# Substitutions in a nanobody designed against a TonB C-terminal domain-containing protein

Target, a TonB C-terminal domain-containing protein from Oxalobacteraceae: MERTPPRTPAAIQLAANIDAYKSLAAQQIMAANGAYTFNGRLPPLLPAIVVLDLSVGPDGELKSVRVHRSRDSEASAAALAAVRRVQELFPPAAHLMHRHARTFDFSETFLFNEQYRFQLRTLSGPQ

Starting binder, a 122-residue nanobody (VHH): QVQLQESGGGLVQAGDSLRLSCTTSGSIFRILVMGWFRQAPGEEREFGASINSDGRTNYADSVKGRFTISRDNAKNTVYLQMNSLKAEDTAVYYCAAVVLLRGGGLRYRMYWGQGTQVTVSS

Predicted starting complex, target first:
Amino acid sequence: MERTPPRTPAAIQLAANIDAYKSLAAQQIMAANGAYTFNGRLPPLLPAIVVLDLSVGPDGELKSVRVHRSRDSEASAAALAAVRRVQELFPPAAHLMHRHARTFDFSETFLFNEQYRFQLRTLSGPQ
Amino acid sequence: QVQLQESGGGLVQAGDSLRLSCTTSGSIFRILVMGWFRQAPGEEREFGASINSDGRTNYADSVKGRFTISRDNAKNTVYLQMNSLKAEDTAVYYCAAVVLLRGGGLRYRMYWGQGTQVTVSS
């Protein structure tokens, strides 16, 4: 399925480091997926966990998204769809890339509840 | 095209202040964010500070409280006020700008200056 080309976000931040980049990217994923997330504490036993590998270009264009680790094909499809719902460029990545690298690569972990709604590990915490 | 020109670098002593300037020129539709990075010998370039079009600023932990980024939109210039300089601040300082390119499916690009040397002696 061909993706609609992404838009430039209304507000741009330069991430200071890789952790900040992952937080900004995770916030964009959450903002695009309001109907598919849940609030509050993680369940004691998570029904599904999906690790995705994302690659973005220096300008934040998503180049690829792949399932790295999952035991649940429905959760895998949901996680991939969640990333593909982001209609804006991810944050600029050029300043975080090694010389001659063509992409900035990072992972995100989707933590699903029993209703197949998710939180992202990057943003999950005591709050 | 877009050109960024840094100025204000030099040799100073620990505890001193310096103010860097970066002037942007060329065919720019809109500047979305400007920032300062630095690269010490043998190290990778690291983020220092940024200021976006809304005026929001962001700082690396290593410089927070000592460095202040500001801008003068009338002059297309961004400044980095560096106070309480330390030997570990010695680096080439690069200005960067993320600009919006005009056209369908608008895409932004990042441009870099050539760098200005800041050397802090103890």

The target site combined a largely nonpolar loop from Thr8 to Ala16, a patch including Leu89, Pro92 and His95, and an acidic edge at Asp59 and Glu61. Initially, binder Val33, Phe37, Ser50 and Met110 surrounded target Leu14, while the binder's CDR3 loop reached the acidic edge. Residues are numbered sequentially along each chain, without an antibody numbering scheme.

All structures and binding effects here are model predictions, and experiments might show otherwise. Each trial was made from, and compared with, the parent sequence, meaning the best design up to that point.

1. The sequence containing p.Asn52Ser was predicted to bind about as tightly as the parent sequence. In CDR2, Asn52 had only grazed target Ile12. Serine hydrogen-bonded to that residue's backbone, and binder Arg56 settled against target Gln13. These contacts brought no clear advantage, and the substitution was not kept.

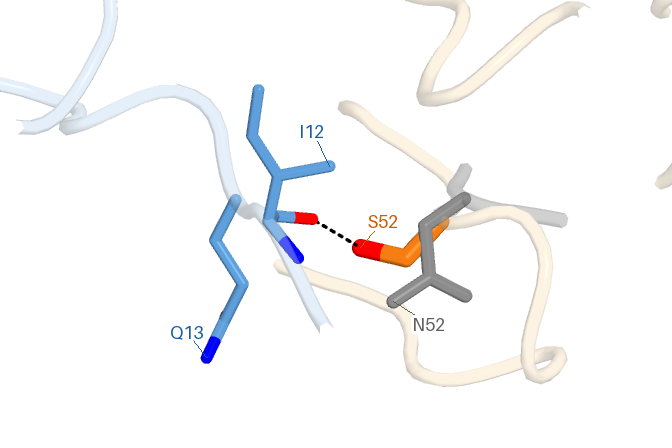
The p.Asn52Ser site, with the old side chain in gray, the new one in orange, and target Ile12 and Gln13 in blue. The close-ups each come from a single predicted structure, whose polar contacts are dashed; the discussion ignores those that don't recur across predictions.

2. With p.Ser50Leu, the nanobody was likely a far poorer binder than the parent sequence. Ser50 in CDR2 had rested against target Leu14, but the variant could not be placed reliably. Although leucine suits a nonpolar neighbor chemically, there was probably too little room for it.

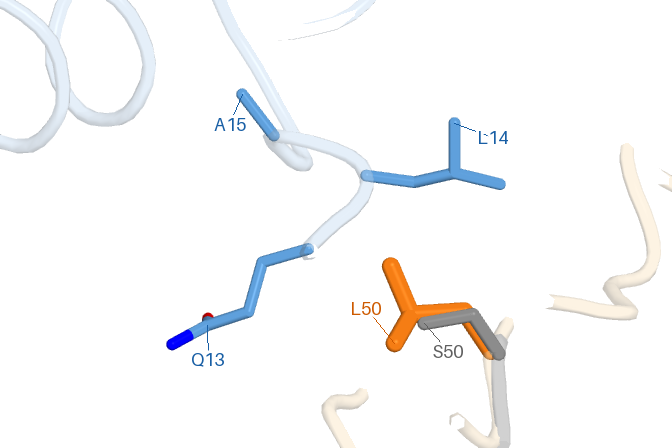
Overlay of p.Ser50Leu on the parent's pose, with target Gln13, Leu14 and Ala15.

3. For p.Asn52Leu, the computed binding verdict was strongly unfavorable. Asparagine's light touch on target Ile12 gave way to an uncertain binding mode. Since serine had been tolerated, this position seemed to need a small or polar side chain.

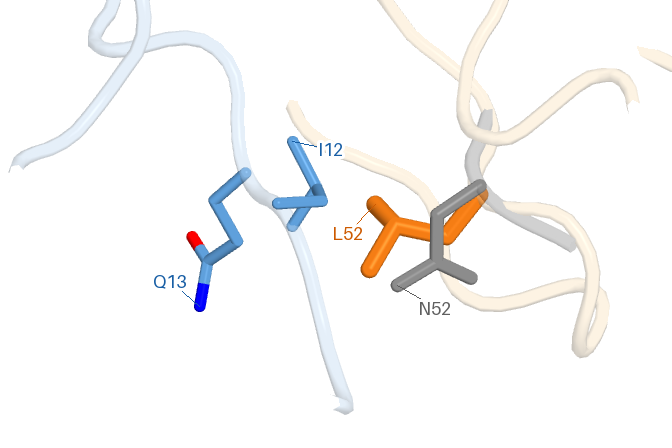
Overlay of p.Asn52Leu on the parent's pose, with target Ile12 and Gln13.

4. In this binder, p.Val33Met, p.Leu106Tyr and p.Arg107Gln together sharply reduced predicted binding. Val33 in CDR1 had contacted target Leu14. In CDR3, the Leu106 backbone had hydrogen-bonded to target Thr8, and Arg107 had formed salt bridges with target Asp59 and Glu61. No dependable complex emerged, and no single substitution could be blamed.

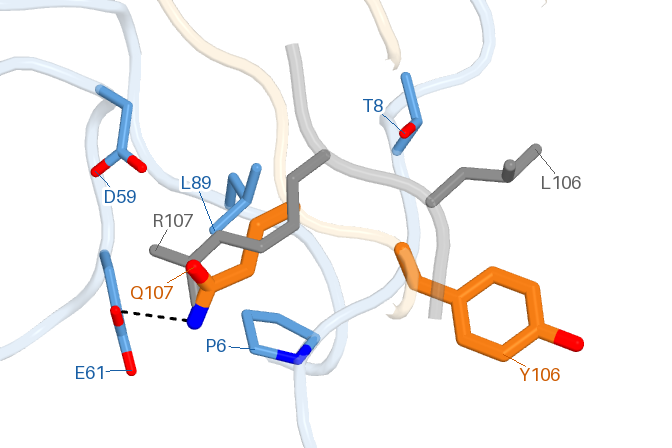
Substitutions p.Arg107Gln and p.Leu106Tyr, with target Pro6, Thr8, Asp59, Glu61 and Leu89.

5. The change was p.Asn52Phe, and the modelled hold on the target became much looser. The variant had no settled orientation. Like leucine, an aromatic ring was probably too bulky or too nonpolar for this spot beside target Ile12.

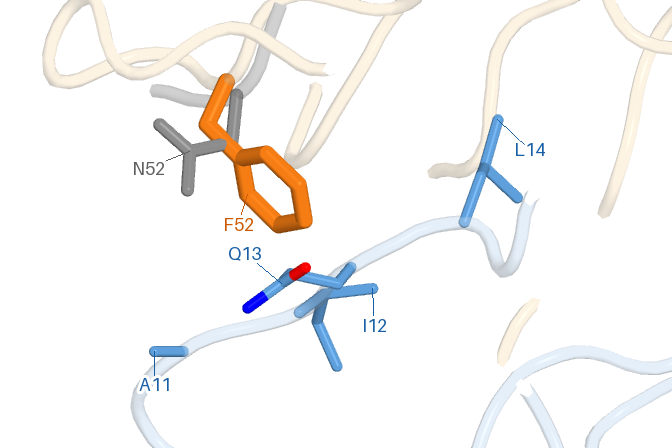
Overlay of p.Asn52Phe on the parent's pose, with target Ala11 through Leu14.

6. The sequence containing p.Val33Arg, p.Arg56Phe and p.Leu106Gly was predicted to bind far more loosely. The original residues had met target Leu14, Gln13 (lightly) and Thr8, respectively, while the new contacts could not be trusted. A charge beside target Leu14 or added flexibility in CDR3 might have hurt, but the effects were not separated.

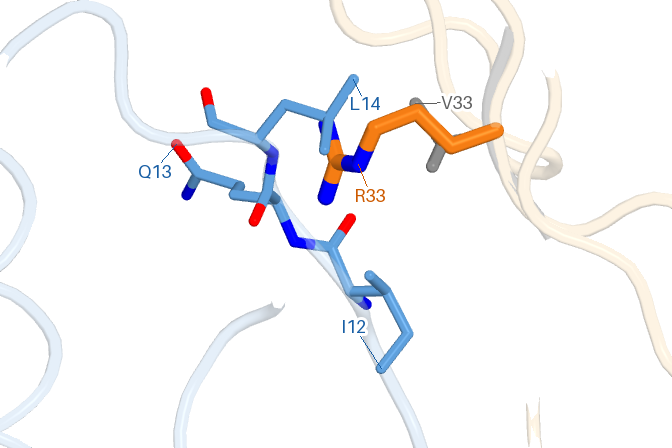
Overlay of p.Val33Arg on the parent's pose, with target Ile12, Gln13 and Leu14.

7. Combining p.Asn58Arg, p.Val98Leu and p.Leu106Phe likely made a much poorer binder. Asn58 in CDR2 had skimmed target Leu14, Val98 in CDR3 had leaned on target Pro92, and Leu106 had bonded to target Thr8. Each replacement added bulk, but without a credible complex the cause remained open.

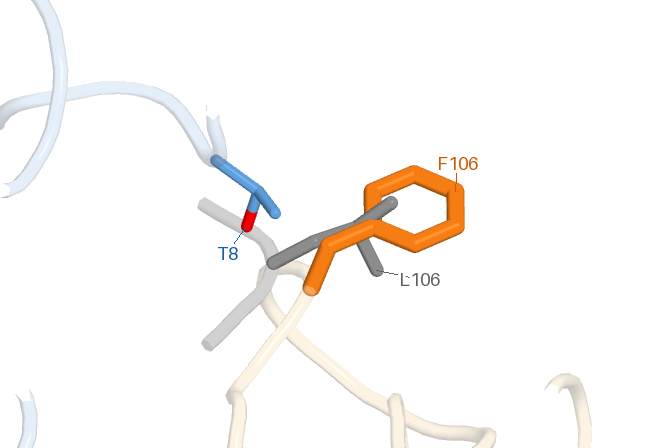
Overlay of p.Leu106Phe on the parent's pose, with target Thr8.

8. For p.Arg107Asp, the predicted verdict was strongly unfavorable. Arginine had paired with target Asp59 and Glu61, whereas the variant found no convincing placement. Bringing a negative charge toward these carboxylates plausibly turned attraction into repulsion.

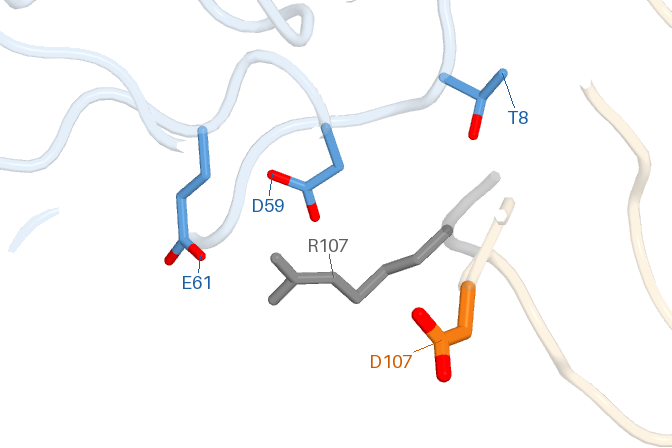
Overlay of p.Arg107Asp on the parent's pose, with target Thr8, Asp59 and Glu61.

9. In CDR3, p.Tyr108Lys greatly reduced computed binding. Tyrosine had lain against target Ile12, Asp59, Leu89 and Pro92 and hydrogen-bonded to the backbones of Asp59 and Phe90. Lysine left the complex poorly defined, suggesting that its charge could not make up for those interactions.

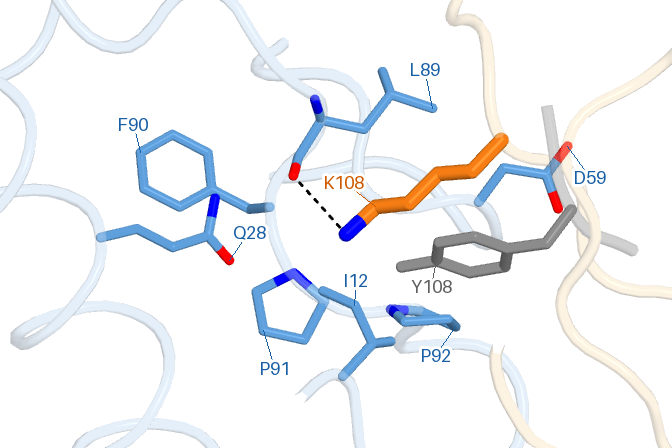
The p.Tyr108Lys site, with target residues including Ile12, Asp59, Leu89, Phe90 and Pro92.

10. With p.Arg107Trp, the modelled hold was neither clearly tighter nor looser. Tryptophan traded the salt bridges for packing against target Pro5, Pro6, Glu61 and Leu89. A positive charge therefore seemed replaceable here by a broad ring. The starting design remained the parent sequence.

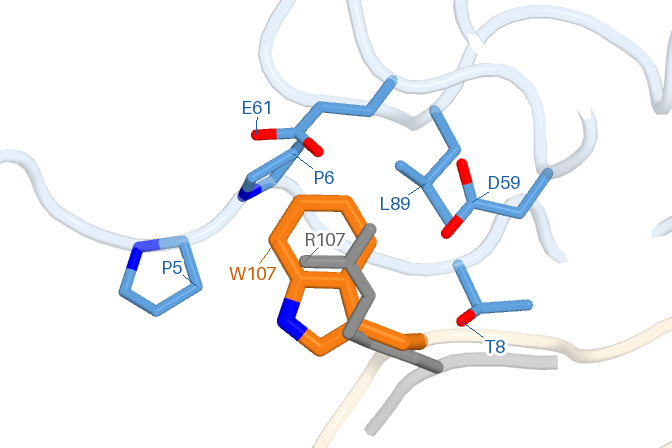
The p.Arg107Trp site, with target Pro5, Pro6, Thr8, Asp59, Glu61 and Leu89.

11. The sequence containing p.Val33Tyr was expected to bind far more loosely. Valine had fitted against target Leu14, but tyrosine yielded no reliable arrangement. Its large ring probably crowded the target loop.

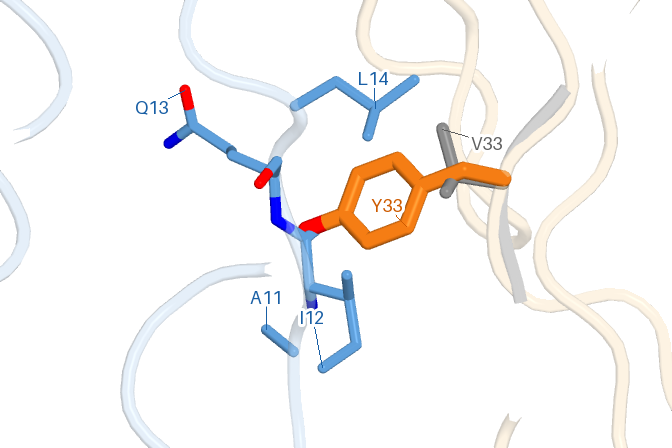
Overlay of p.Val33Tyr on the parent's pose, with target Ala11 through Leu14.

12. With p.Val98Phe, the nanobody was likely a better binder, and it became the parent sequence. Phenylalanine kept valine's contact with target Pro92 and also reached Ile12 and Asp59, perhaps filling spare space. Target Thr8 gained packing from binder Leu32 and a hydrogen bond from Tyr108, while losing its bond to Leu106. The salt bridges of binder Arg107 disappeared, again suggesting that they were dispensable.

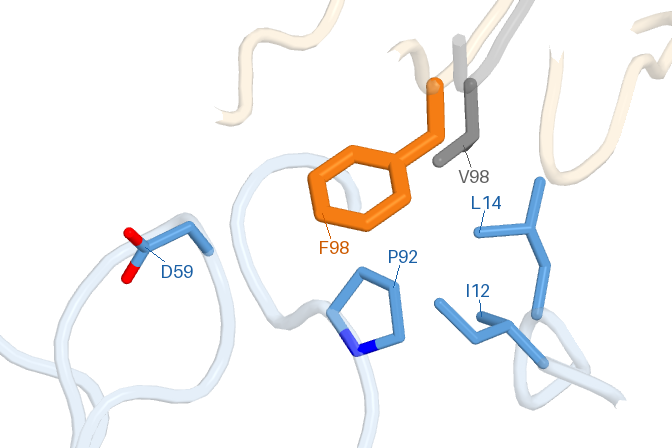
The p.Val98Phe site, with target Ile12, Leu14, Asp59 and Pro92.

13. For p.Tyr108Arg, the computed verdict was favorable, and the substitution was carried forward. Arginine preserved tyrosine's hydrogen bond to target Thr8 and its packing against Thr8 and Leu89, and added a salt bridge to Asp59. Binder Asn52 lost a hydrogen bond to the target Ile12 backbone. Given the lysine result, charge alone was an unlikely explanation. Arginine's flat guanidinium group may have mattered, as may the presence of binder Phe98.

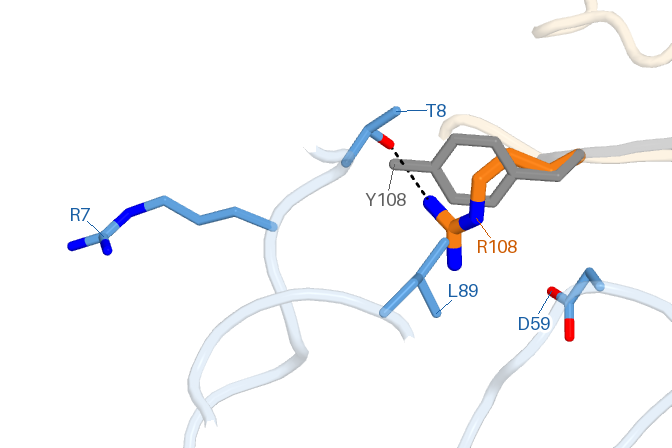
The p.Tyr108Arg site, with target Arg7, Thr8, Asp59 and Leu89.

14. The changes were p.Asn52Ser, p.Ser53Arg and p.Asn58Gln, all in CDR2. The predicted hold was looser, so the parent sequence stood. Position 52 still brushed target Ile12 but no longer Ala11, and position 53 lost its faint contact with target Ala10. Position 58 exchanged a hydrogen bond to the target Leu14 backbone for one to Gln13. The trial could not show which change mattered.

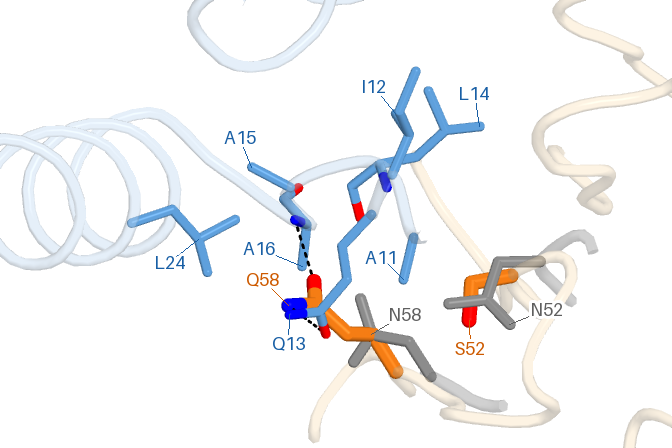
Substitutions p.Asn58Gln and p.Asn52Ser, with target Ala11 through Ala16 and Leu24.

15. Together, p.Leu32Ser, p.Ser53Arg and p.Asn58Gln boosted predicted binding, and all were kept. In CDR1, Ser32 gave up leucine's packing against target Thr8 and Ile12, while Arg53 only skimmed target Pro9 and Ala10. Gln58 lay against target Ala15 and hydrogen-bonded to the backbone of Ala16, where asparagine had used Leu14. Binder Val33 gained contact with target Ile12, and binder Phe47 with Leu14 and Ala15. Binder Phe37 and Phe98 lost target Leu14 and Ile12, respectively, and Arg108 lost its hydrogen bond to Thr8. The target loop appeared to have reseated.

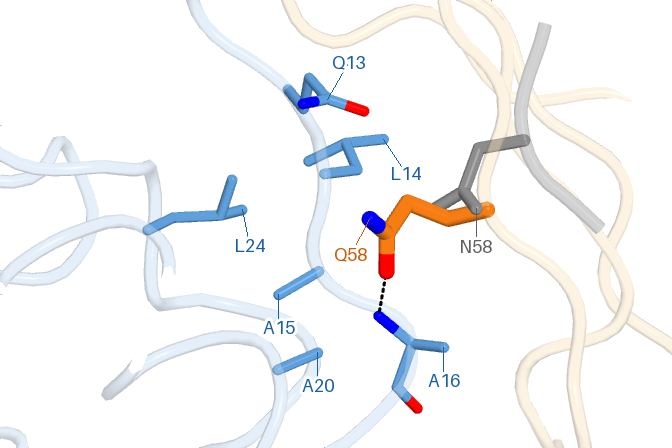
The p.Asn58Gln site, with target Gln13 through Ala16, Ala20 and Leu24.

16. The sequence containing p.Asn52Ser was predicted to bind with roughly unchanged tightness and was not adopted. Asn52 had hydrogen-bonded to the backbones of target Ala11 and Ile12 and touched Gln13. Serine merely packed against Ala11, but binder Arg53 gained hydrogen bonds to target Thr8 and Ala10, possibly compensating. This variant differed from that of trial 14 only by p.Leu32Ser, which suggested that Ser32 helped in this background, although it had no steady contact in the parent to explain why.

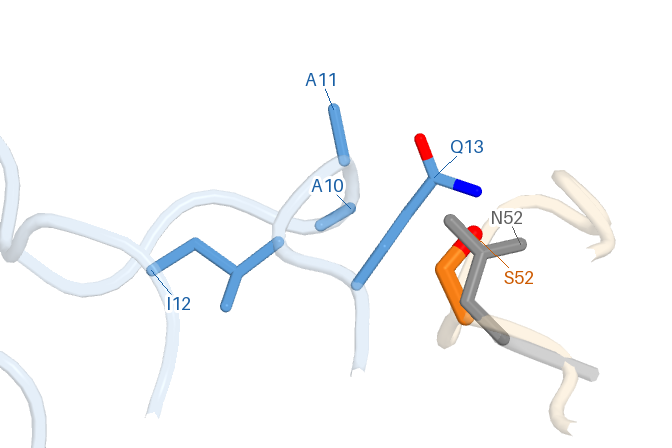
The p.Asn52Ser site, with target Ala10 through Gln13.

17. With p.Gly103Ser, the binder was likely on par with the parent sequence, which was retained. Neither residue at this CDR3 position made lasting contact with the target, consistent with a neutral result.

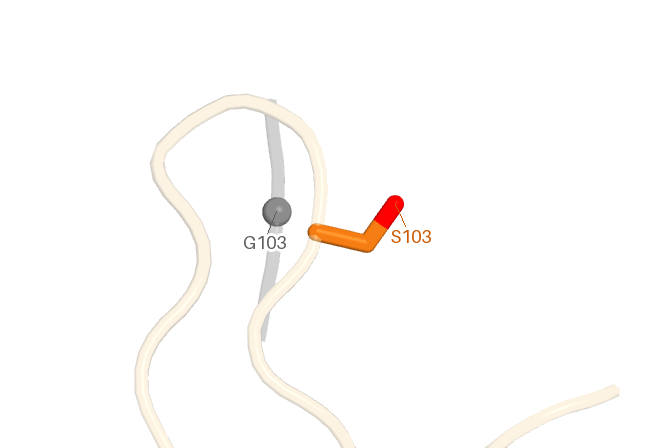
The p.Gly103Ser site, with no target residue near enough to be drawn.

18. For p.Val33Ile, the computed verdict was strongly unfavorable, and valine stayed. Isoleucine touched the same target residues, Ile12, Gln13 and Leu14. However, binder Phe47 lost target Leu14 and Ala15, and binder Ser50 lost its hydrogen bond to the Leu14 backbone. One extra methylene group may have pushed the target loop away from these partners.

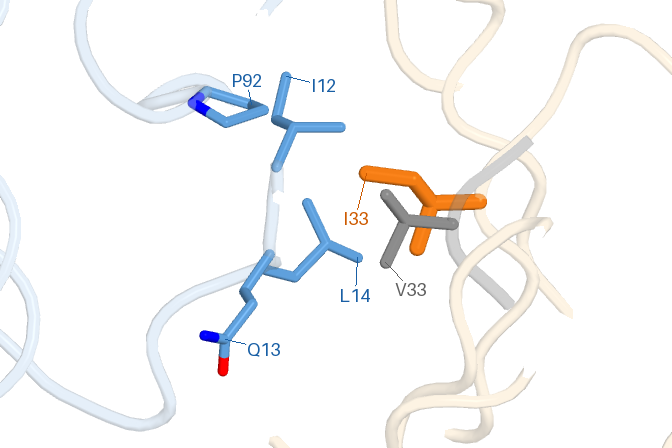
The p.Val33Ile site, with target Ile12, Gln13, Leu14 and Pro92.

The best design overall came from trial 15 and carried p.Leu32Ser, p.Ser53Arg, p.Asn58Gln, p.Val98Phe and p.Tyr108Arg. It was predicted to bind far better than the starting nanobody, with a confidently modelled interface.

Final sequence: QVQLQESGGGLVQAGDSLRLSCTTSGSIFRISVMGWFRQAPGEEREFGASINRDGRTQYADSVKGRFTISRDNAKNTVYLQMNSLKAEDTAVYYCAAFVLLRGGGLRRRMYWGQGTQVTVSS

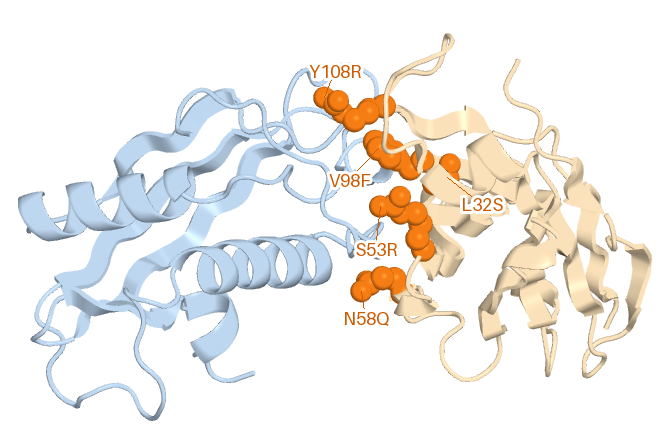
The whole final complex, with the target in pale blue, the binder in pale orange, and side chains that differ from the start as orange spheres.

The predictions favored a binder that fitted closely around target Ile12 through Ala16. This called for compact Val33 and Ser50, a small polar residue at 52, and hydrogen bonds to the target backbone, supplied by Ser50, Asn52 and Gln58. Binder Phe37, Phe47 and Met110 provided nonpolar surface around target Leu14 and His95, and Leu100 met target Thr8 and Ile12, although none of these binder positions was varied.

In CDR3, the predictions favored an aromatic ring at 98 against target Pro92 and, alongside it, arginine at 108 paired with target Asp59. Arg53 and Gln58 were favored only in company with Ser32. The substitutions to avoid were larger side chains at binder positions 33 and 50, bulky nonpolar ones at 52, aspartate at 107 and, at least in the starting background, lysine at 108.